User: My target is MlpB from Flavobacteriaceae: MSCNSNEKKEVVSQEISKKETLVVTPTKQVVSTSNFEIVENEKVCMVNDRYMTVKQIPIEADGTIYWGCCENCVKKLQENIAGVRNAKDPITGNEVDKANAVIVQNKENGVVFYFESKSSAEKFIASNS
My starting nanobody is: QVQLQESGGGLVQPGGSLRLSCIASGRTSSIFEIGWFRQVPGKERTFVSGINLDFDSTYYVNSVKGRFTISRDRAKNTVYLQMNSLKPEDTAVYYCAARERQSFFSYWGQGTQVTVSS

Predicted structure:
């Protein structure tokens, strides 16, 4: 059975409907006009590389915590940690362990990218705003 | 390298149904996810639904959950979008798109028009 996450909070992901016509509110300008944002690692399915909006199932492997979205994802991580645990930072090209990464999602569809540092993640966000 | 061909668009009344098809060909072994985007004239393409080809995990934007179902036929290298309870707001050009692991959607079809009108 595939991993499905149909119980996401329905309204939250659609709240960015309007690229806020910032009508001169004199207060702080929100800098995140980007569709990309840093997210909590525990809310990412590291098998499907997708932001899931809710805390995922923790999977301990080699003293490190990974996250999966369903029983099949948990099983895949446990049986093949070496094949699942790594990603490549799109900015630096360096390999990164997903458990230790700074993770950025595309808010439109939940696709995630993994970064070795916050600096790298912020460069990615700035380049793709 | 990867070619995507959509079909199944058309004109339908509100409340009606359509099934879109996307046939993938070429070097498809590297594809991690196939999905659907839609575009209304004058606006950017927006994500609708996607299916992961390793586990058949499915993803939907909130506005289509419960009405649209994405699925695939492995033997035909085809992904389907079953669209039920169609609304005028669903009117758009629908594009099939594909992505490799840890990449943006970078392969695109030519689009198929869906029009929901009374």
């Amino acid at each position: 059975m595939s991993c499905n996450s149909n119980e996401k909070k329905e309204v939250v992901s659609q709240e960015i409907s309007k690229k806020e016509t910032l009508v001169v509110t004199p207060t702080k300008q929100v800098v995140s006009t980007s569709n990309f944002e840093i997210v909590e690692n525990e809310k990412v399915c590291m098998v499907n590389d997708r932001y899931m909006t809710v805390k995922q199932i923790p999977i301990e492997a080699d003293g490190t915590i990974y996250w999966g979205c369903c029983e099949n994802c948990v099983k895949k991580l446990q049986e093949n940690i070496a094949g699942v645990r790594n990603a490549k930072d799109p900015i630096t090209g360096n390999e990164v362990d997903k458990a230790n990464a700074v993770i950025v999602q595309n808010k439109e569809n939940g696709v995630v990218f993994y970064f070795e540092s916050k600096s790298s993640a912020e460069k990615f966000i700035a380049s793709n705003s | 390298q990867v070619q995507l061909q959509e079909s199944g668009g058309g004109l339908v009344q509100p409340g009606g149904s359509l099934r879109l098809s996307c046939i993938a060909s070429g070097r498809t072994s590297s594809i991690f996810e196939i999905g659907w985007f839609r575009q209304v004239p004058g606006k950017e393409r927006t994500f609708v639904s996607g299916i992961n080809l390793d586990f058949d995990s499915t993803y939907y934007v909130n506005s289509v959950k419960g009405r649209f179902t994405i699925s695939r036929d492995r033997a035909k290298n085809t992904v389907y979008l079953q669209m039920n309870s169609l609304k005028p707001e669903d009117t758009a050009v629908y594009y099939c798109a594909a992505r490799e692991r840890q990449s943006f959607f970078s392969y695109w079809g030519q689009g198929t028009q869906v029009t929901v009108s009374s």
How does it sit?

Advisor: All structures and binding outcomes here are computed, with no measurements behind them. Numbering runs sequentially along each chain, not by an antibody scheme.

The binder's Phe32, Ser57 and Tyr59 gather around target loop residue Asn48. Binder Glu33 and Arg101 form salt bridges with target Arg50 and Asp49, respectively. In CDR3, Phe104 rests against target Phe36, Phe113 and Phe124.

User: Sort Asn52Val, Tyr59Lys and Phe104Trp, taken together: stronger binder, weaker binder or no change?

Advisor: A much weaker binder, by prediction. In CDR2, Asn52 grazes target Asn48, while Tyr59 hydrogen-bonds to it and leans on target Arg50. Lysine might repel that arginine, and tryptophan might crowd the target's phenylalanines, but the variant has no reliable placement and the mutations cannot be judged separately.

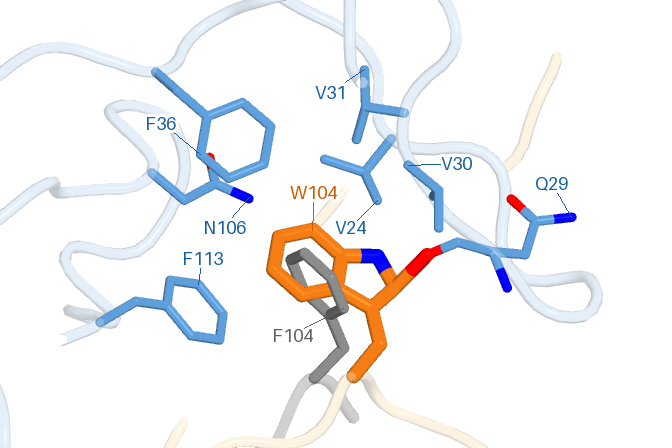
Phe104Trp, with the old side chain gray, the new one orange, and target residues including Phe36 and Phe113 blue. Each close-up shows one of several predicted models, with close polar atoms joined by dashes; a bond that most other predictions lack is treated as absent in the text.

User: For Tyr59Pro, which way does binding change?

Advisor: Sharply downward, in the prediction. No dependable pose emerges. Proline removes the hydroxyl and ring that meet target Asn48 and Arg50, and may also distort the binder's backbone.

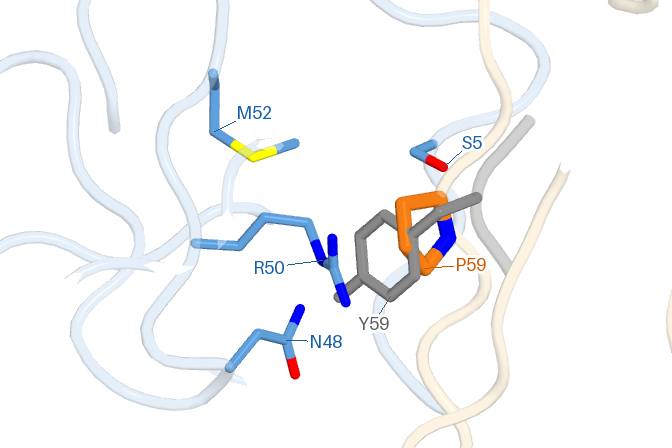
Tyr59Pro with target Asn48, Arg50 and Met52.

User: Would it bind better or worse after Asp54Tyr, Ser57Tyr, Arg99Asn and Phe104Met?

Advisor: Far worse, as modelled. Binder Asp54 has no steady partner, but Ser57 hydrogen-bonds to target Asn48, Arg99 lies against target Val111, and Phe104 meets the aromatic patch. Disturbing these together may cost too much, though without a trustworthy pose the cause stays open.

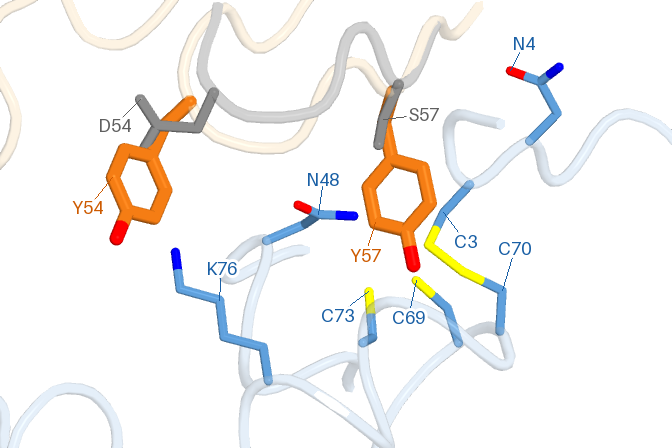
Ser57Tyr and Asp54Tyr laid onto the earlier pose, with target Asn48, Cys73 and Lys76.

User: If the working design acquires Gln102Asn, where does binding move?

Advisor: Downward, the prediction says. Gln102 in CDR3 touches target Ala87 and hydrogen-bonds to the backbone of target Lys88. Asparagine keeps the amide but is a carbon shorter, so it may fall short; its placement is uncertain.

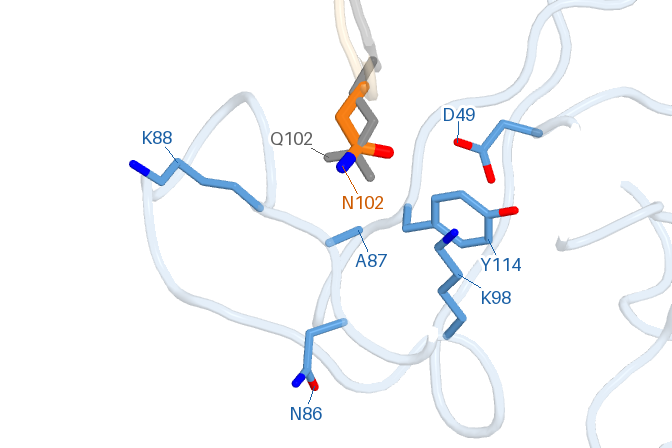
Gln102Asn with target Asn86, Ala87 and Lys88.

User: Does the binder attach better after Arg101Asn?

Advisor: No, it is predicted to attach far less well, with no settled pose. A short, neutral amide cannot replace this CDR3 arginine's salt bridge to target Asp49, which plausibly explains the loss.

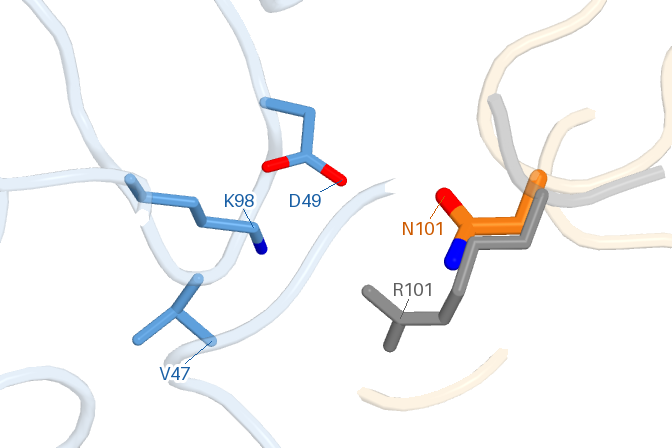
Arg101Asn with target Val47, Asp49 and Lys98.

User: Is Tyr59Asn likely to gain or lose affinity?

Advisor: It is expected to lose affinity. The variant cannot be placed reliably. Asparagine can still form hydrogen bonds, so the loss suggests that tyrosine's reach, or its ring against target Arg50, matters.

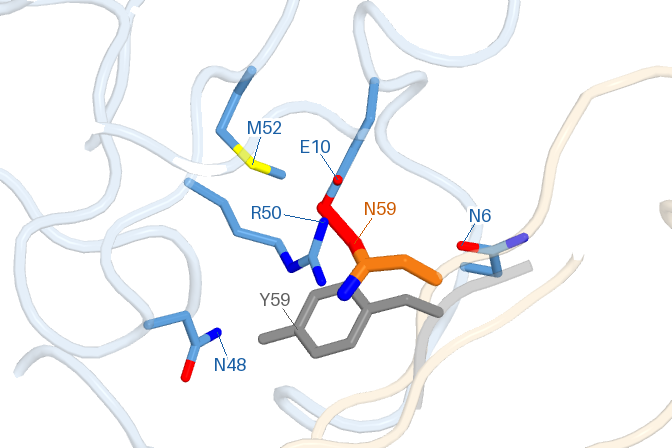
Tyr59Asn with target Asn48, Arg50 and Met52.

User: Is Ser103Ile stronger, weaker or unchanged?

Advisor: Much weaker, as computed. Ser103 in CDR3 only brushes target Val111 and Phe113, and the variant has no clear pose, so contacts do not explain this. Isoleucine's branching next to the backbone may disturb the loop.

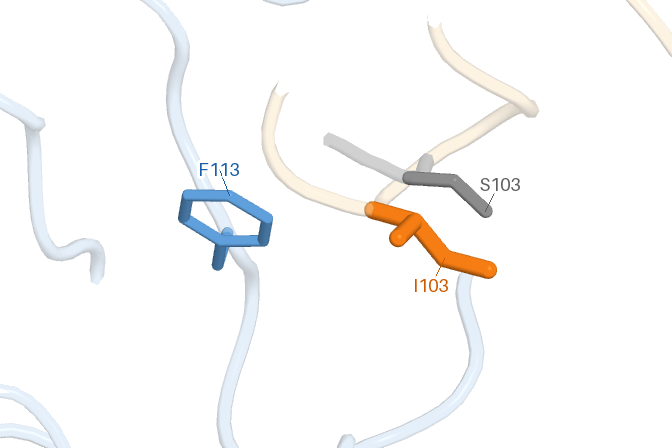
Ser103Ile with target Phe113.

User: Which direction does binding take with Thr58Gln, Tyr59Trp and Phe104Tyr?

Advisor: Upward: predicted binding improves, and this becomes the working design. In CDR2, Gln58 makes a backbone hydrogen bond with target Ser5, where threonine has no steady contact. Trp59 gives up the hydrogen bond to target Asn48 but spreads across target Ser5, Asn48, Arg50 and Met52.

Binder Tyr104 keeps target Phe113, trades Phe36 and Phe124 for Asn106 and Val111, and hydrogen-bonds to Asn106 and Asn109. A ring with a hydroxyl seems suited to this greasy patch with a polar rim. Binder Gln102 also gains a bond to the backbone of target Asn86. No single mutation can take the credit.

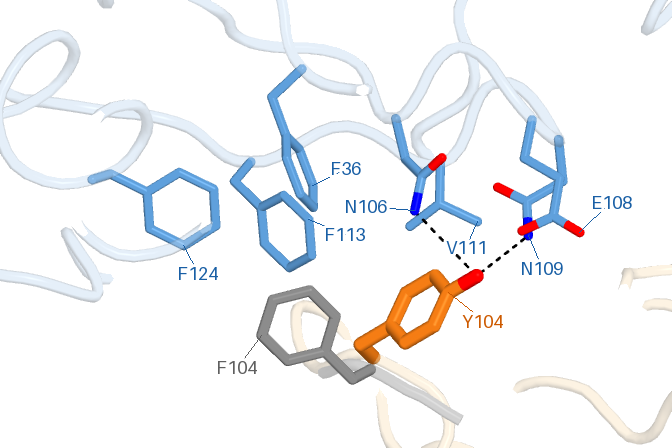
Phe104Tyr with target Asn106, Asn109, Val111 and Phe113.

User: Better or worse after Phe32Leu, Arg99Ala, Arg101Lys and Ser103Gly?

Advisor: Far worse, by prediction, with no credible pose. The first three mutations shorten side chains that meet target Asn48, Val111 and Asp49, and glycine may loosen CDR3. Any relief from removing binder Arg99's charge near target Arg50 is apparently outweighed.

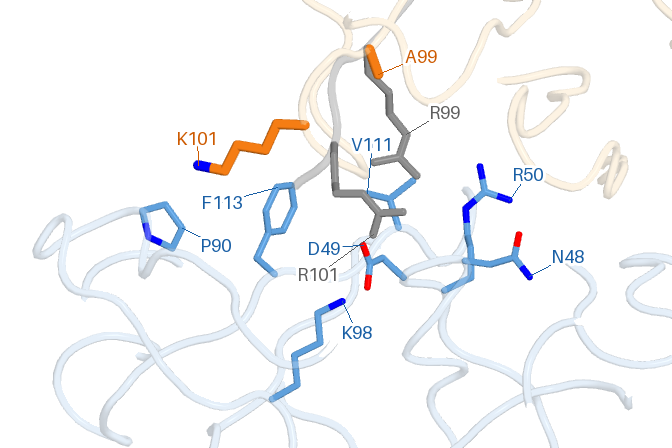
Arg99Ala and Arg101Lys laid onto the earlier pose, with target Asp49, Arg50 and Val111.

User: Suppose the working design takes Phe105Leu. Where does binding go?

Advisor: Steeply downward, as modelled. Phe105 in CDR3 only skims target Asn109, and the variant's placement is unresolved, so contacts offer little explanation. The ring may support the binder's own loop.

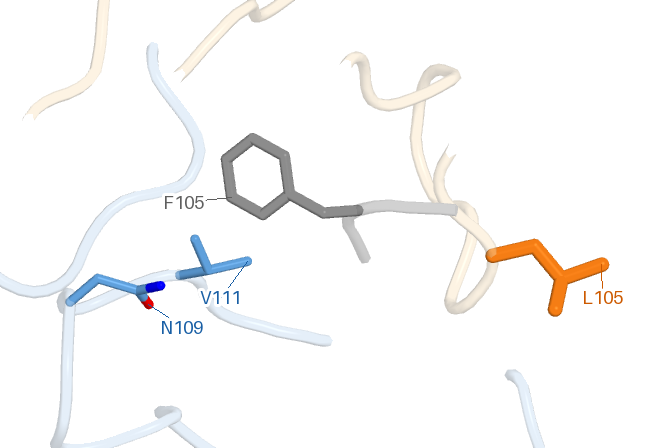
Phe105Leu laid onto the earlier pose, with target Asn109 and Val111.

User: Does Tyr104Asp make it attach better?

Advisor: No, it is expected to attach less well. Aspartate keeps the hydrogen bonds to target Asn106 and Asn109 and still meets Phe113, but loses packing against Asn106 and Val111. Binder Phe47 also lets go of target Glu108, while Trp59 and Arg99 gain contacts. Hydrogen bonds alone seem unable to replace the ring.

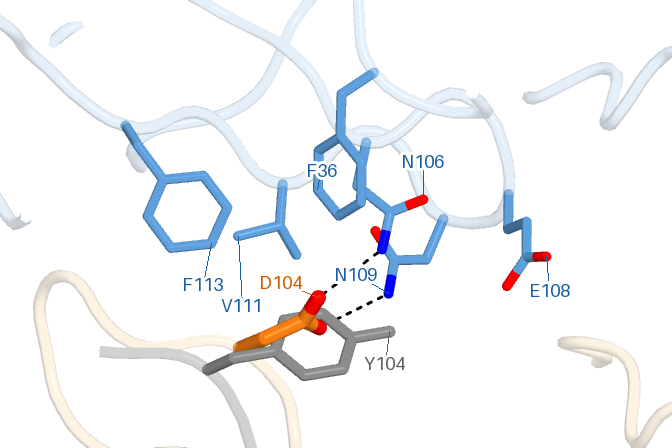
Tyr104Asp with target Asn106, Asn109, Val111 and Phe113.

User: Would Phe55Tyr, Trp59Leu and Arg101Asn together gain or lose affinity?

Advisor: A large loss is predicted, without a firm pose. Binder Phe55 normally rests on target Val47 and Lys76, and Trp59 covers the area around target Arg50. Arg101Asn, damaging alone in an earlier step, again removes the bridge to target Asp49 and may be explanation enough.

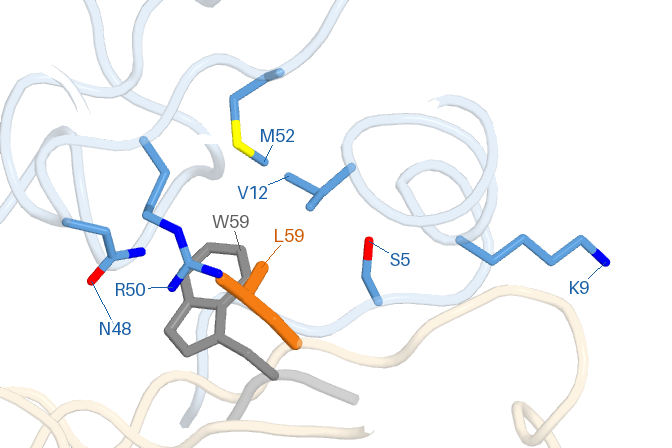
Trp59Leu with target Asn48, Arg50 and Met52.

User: Where does Asn52Ser belong: stronger, weaker or no change?

Advisor: Stronger, by prediction, so it joins the working design. Asparagine grazes target Asn48, and serine lightly touches both Asn48 and Arg50. The gains lie nearby: binder Asp54 forms a salt bridge with target Lys76, and binder Phe55 reaches target Asn72. The smaller residue may let CDR2 settle, although binder Arg101 now also sits near the like-charged Lys76.

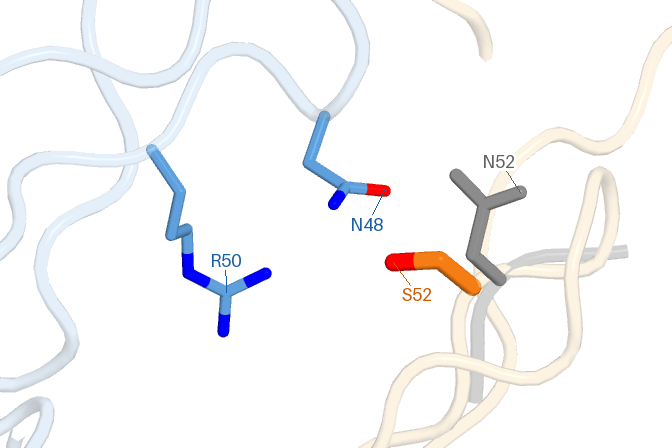
Asn52Ser with target Asn48 and Arg50.

User: For Gln102Trp, what is the direction of any change?

Advisor: Essentially none is predicted, so it is not kept. Tryptophan trades hydrogen bonds to the backbone of target Asn86 and Lys88 for packing across target Asp49, Ala87, Lys88 and Tyr114. The pose shifts, restoring binder Arg101's bridge to Asp49 but costing binder Phe32, Asp54 and Phe55 their respective contacts with target Asn48, Lys76 and Asn72. Gains and losses appear to cancel.

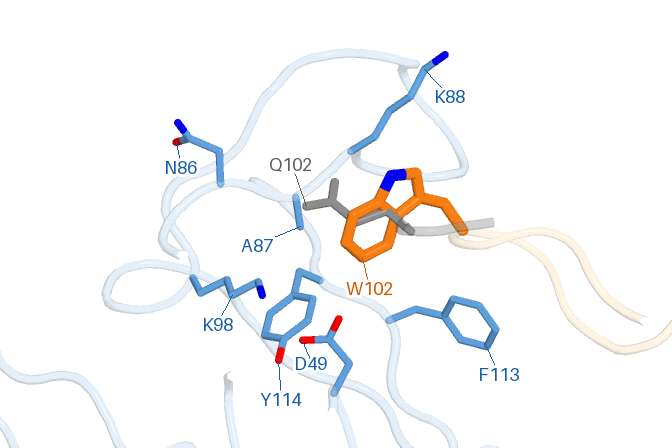
Gln102Trp with target Asp49, Ala87, Lys88 and Tyr114.

User: Would binding be better or worse with Asp56Ser?

Advisor: Worse, as computed. Asp56 in CDR2 just brushes target Ser2; serine brushes Ser2 and Asn4, and binder Arg101 gains a hydrogen bond to the backbone of target Val47. These contacts do not account for the decline.

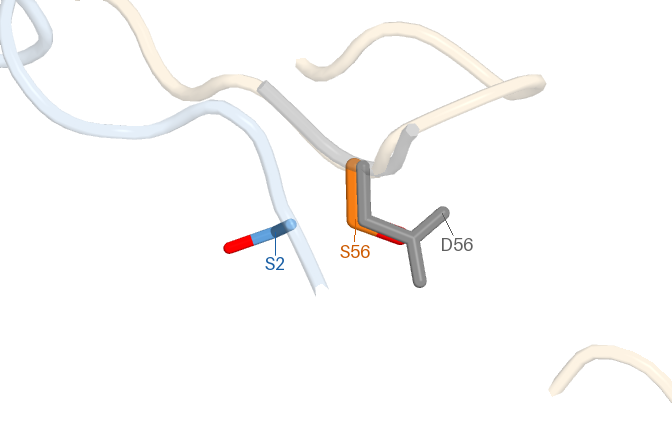
Asp56Ser with target Ser2.

User: If the working design acquires Phe32Leu alone, which way does binding move?

Advisor: Downward, in the prediction. This CDR1 position still meets target Asn48 and adds Asp49. Binder Ser52 and Arg99 gain hydrogen bonds to Asn48, while binder Gln102 swaps its bond to target Lys88 for one to Asp49. The cause is unclear, and added contacts evidently need not mean improvement.

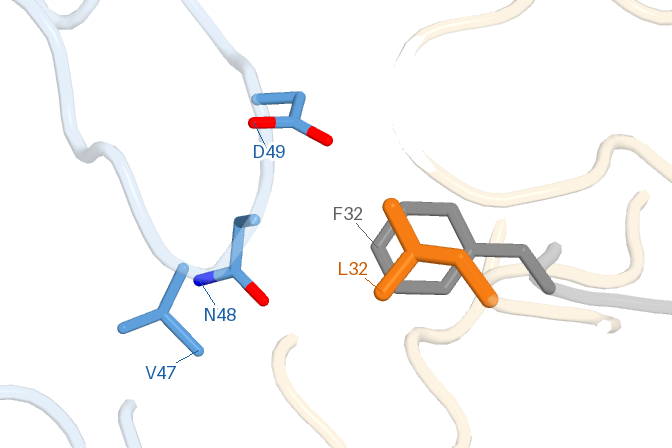
Phe32Leu with target Val47, Asn48 and Asp49.

User: Does it attach better after Gln58Thr, Trp59Tyr, Gln102Trp and Ser103Tyr?

Advisor: Yes, it is predicted to attach better, and all four mutations are kept. Binder positions 58 and 59 revert: Thr58 drops glutamine's faint contacts with the target's N-terminus, and Tyr59 retains only target Arg50. Trp102 exchanges hydrogen bonds for packing against target Ala87, Lys88, Lys98 and Tyr114. Tyr103 lies on target Pro90, whereas serine merely skims target Phe113.

The pose shifts, with the same gains and losses elsewhere as for Gln102Trp alone. Since that mutation is neutral by itself, the benefit presumably involves Tyr103, the reversions or their combination with it. Aromatic rings often stack well on proline, but nothing isolates that effect.

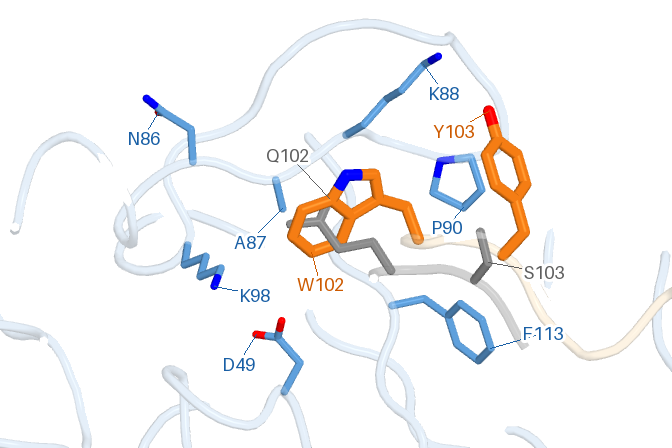
Gln102Trp and Ser103Tyr with target Ala87, Lys88, Pro90 and Lys98.

User: Which design comes out best overall?

Advisor: That one, which is predicted to bind far better than the start. It carries Asn52Ser, Gln102Trp, Ser103Tyr and Phe104Tyr: QVQLQESGGGLVQPGGSLRLSCIASGRTSSIFEIGWFRQVPGKERTFVSGISLDFDSTYYVNSVKGRFTISRDRAKNTVYLQMNSLKPEDTAVYYCAARERWYYFSYWGQGTQVTVSS

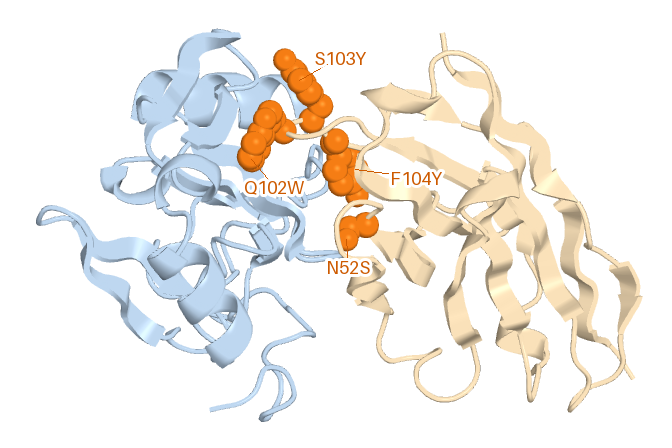
The whole final complex, target pale blue and binder pale orange, with side chains that differ from the start as orange spheres.

User: What does this target want from a binder?

Advisor: The predictions favor an aromatic CDR3: Trp102 against target Ala87 and Tyr114, Tyr103 on target Pro90, and Tyr104 packing by target Phe113 while hydrogen-bonding to Asn106 and Asn109. Glutamine also serves at 102.

They also favor complementary charges, with binder Glu33, Arg101 and Lys65 paired to target Arg50, Asp49 and Glu10. CDR2 does best with a small serine at 52, an aromatic ring at 59 over target Arg50, and Phe55 against target Val47 and Lys76. Framework Phe47 holds the target loop at Glu108.

On the binder, the predictions disfavor proline or asparagine at 59, asparagine at 101 or 102, isoleucine at 103, aspartate at 104 and leucine at 32. They also favor keeping Asp56 and Phe105, even though both hardly touch the target.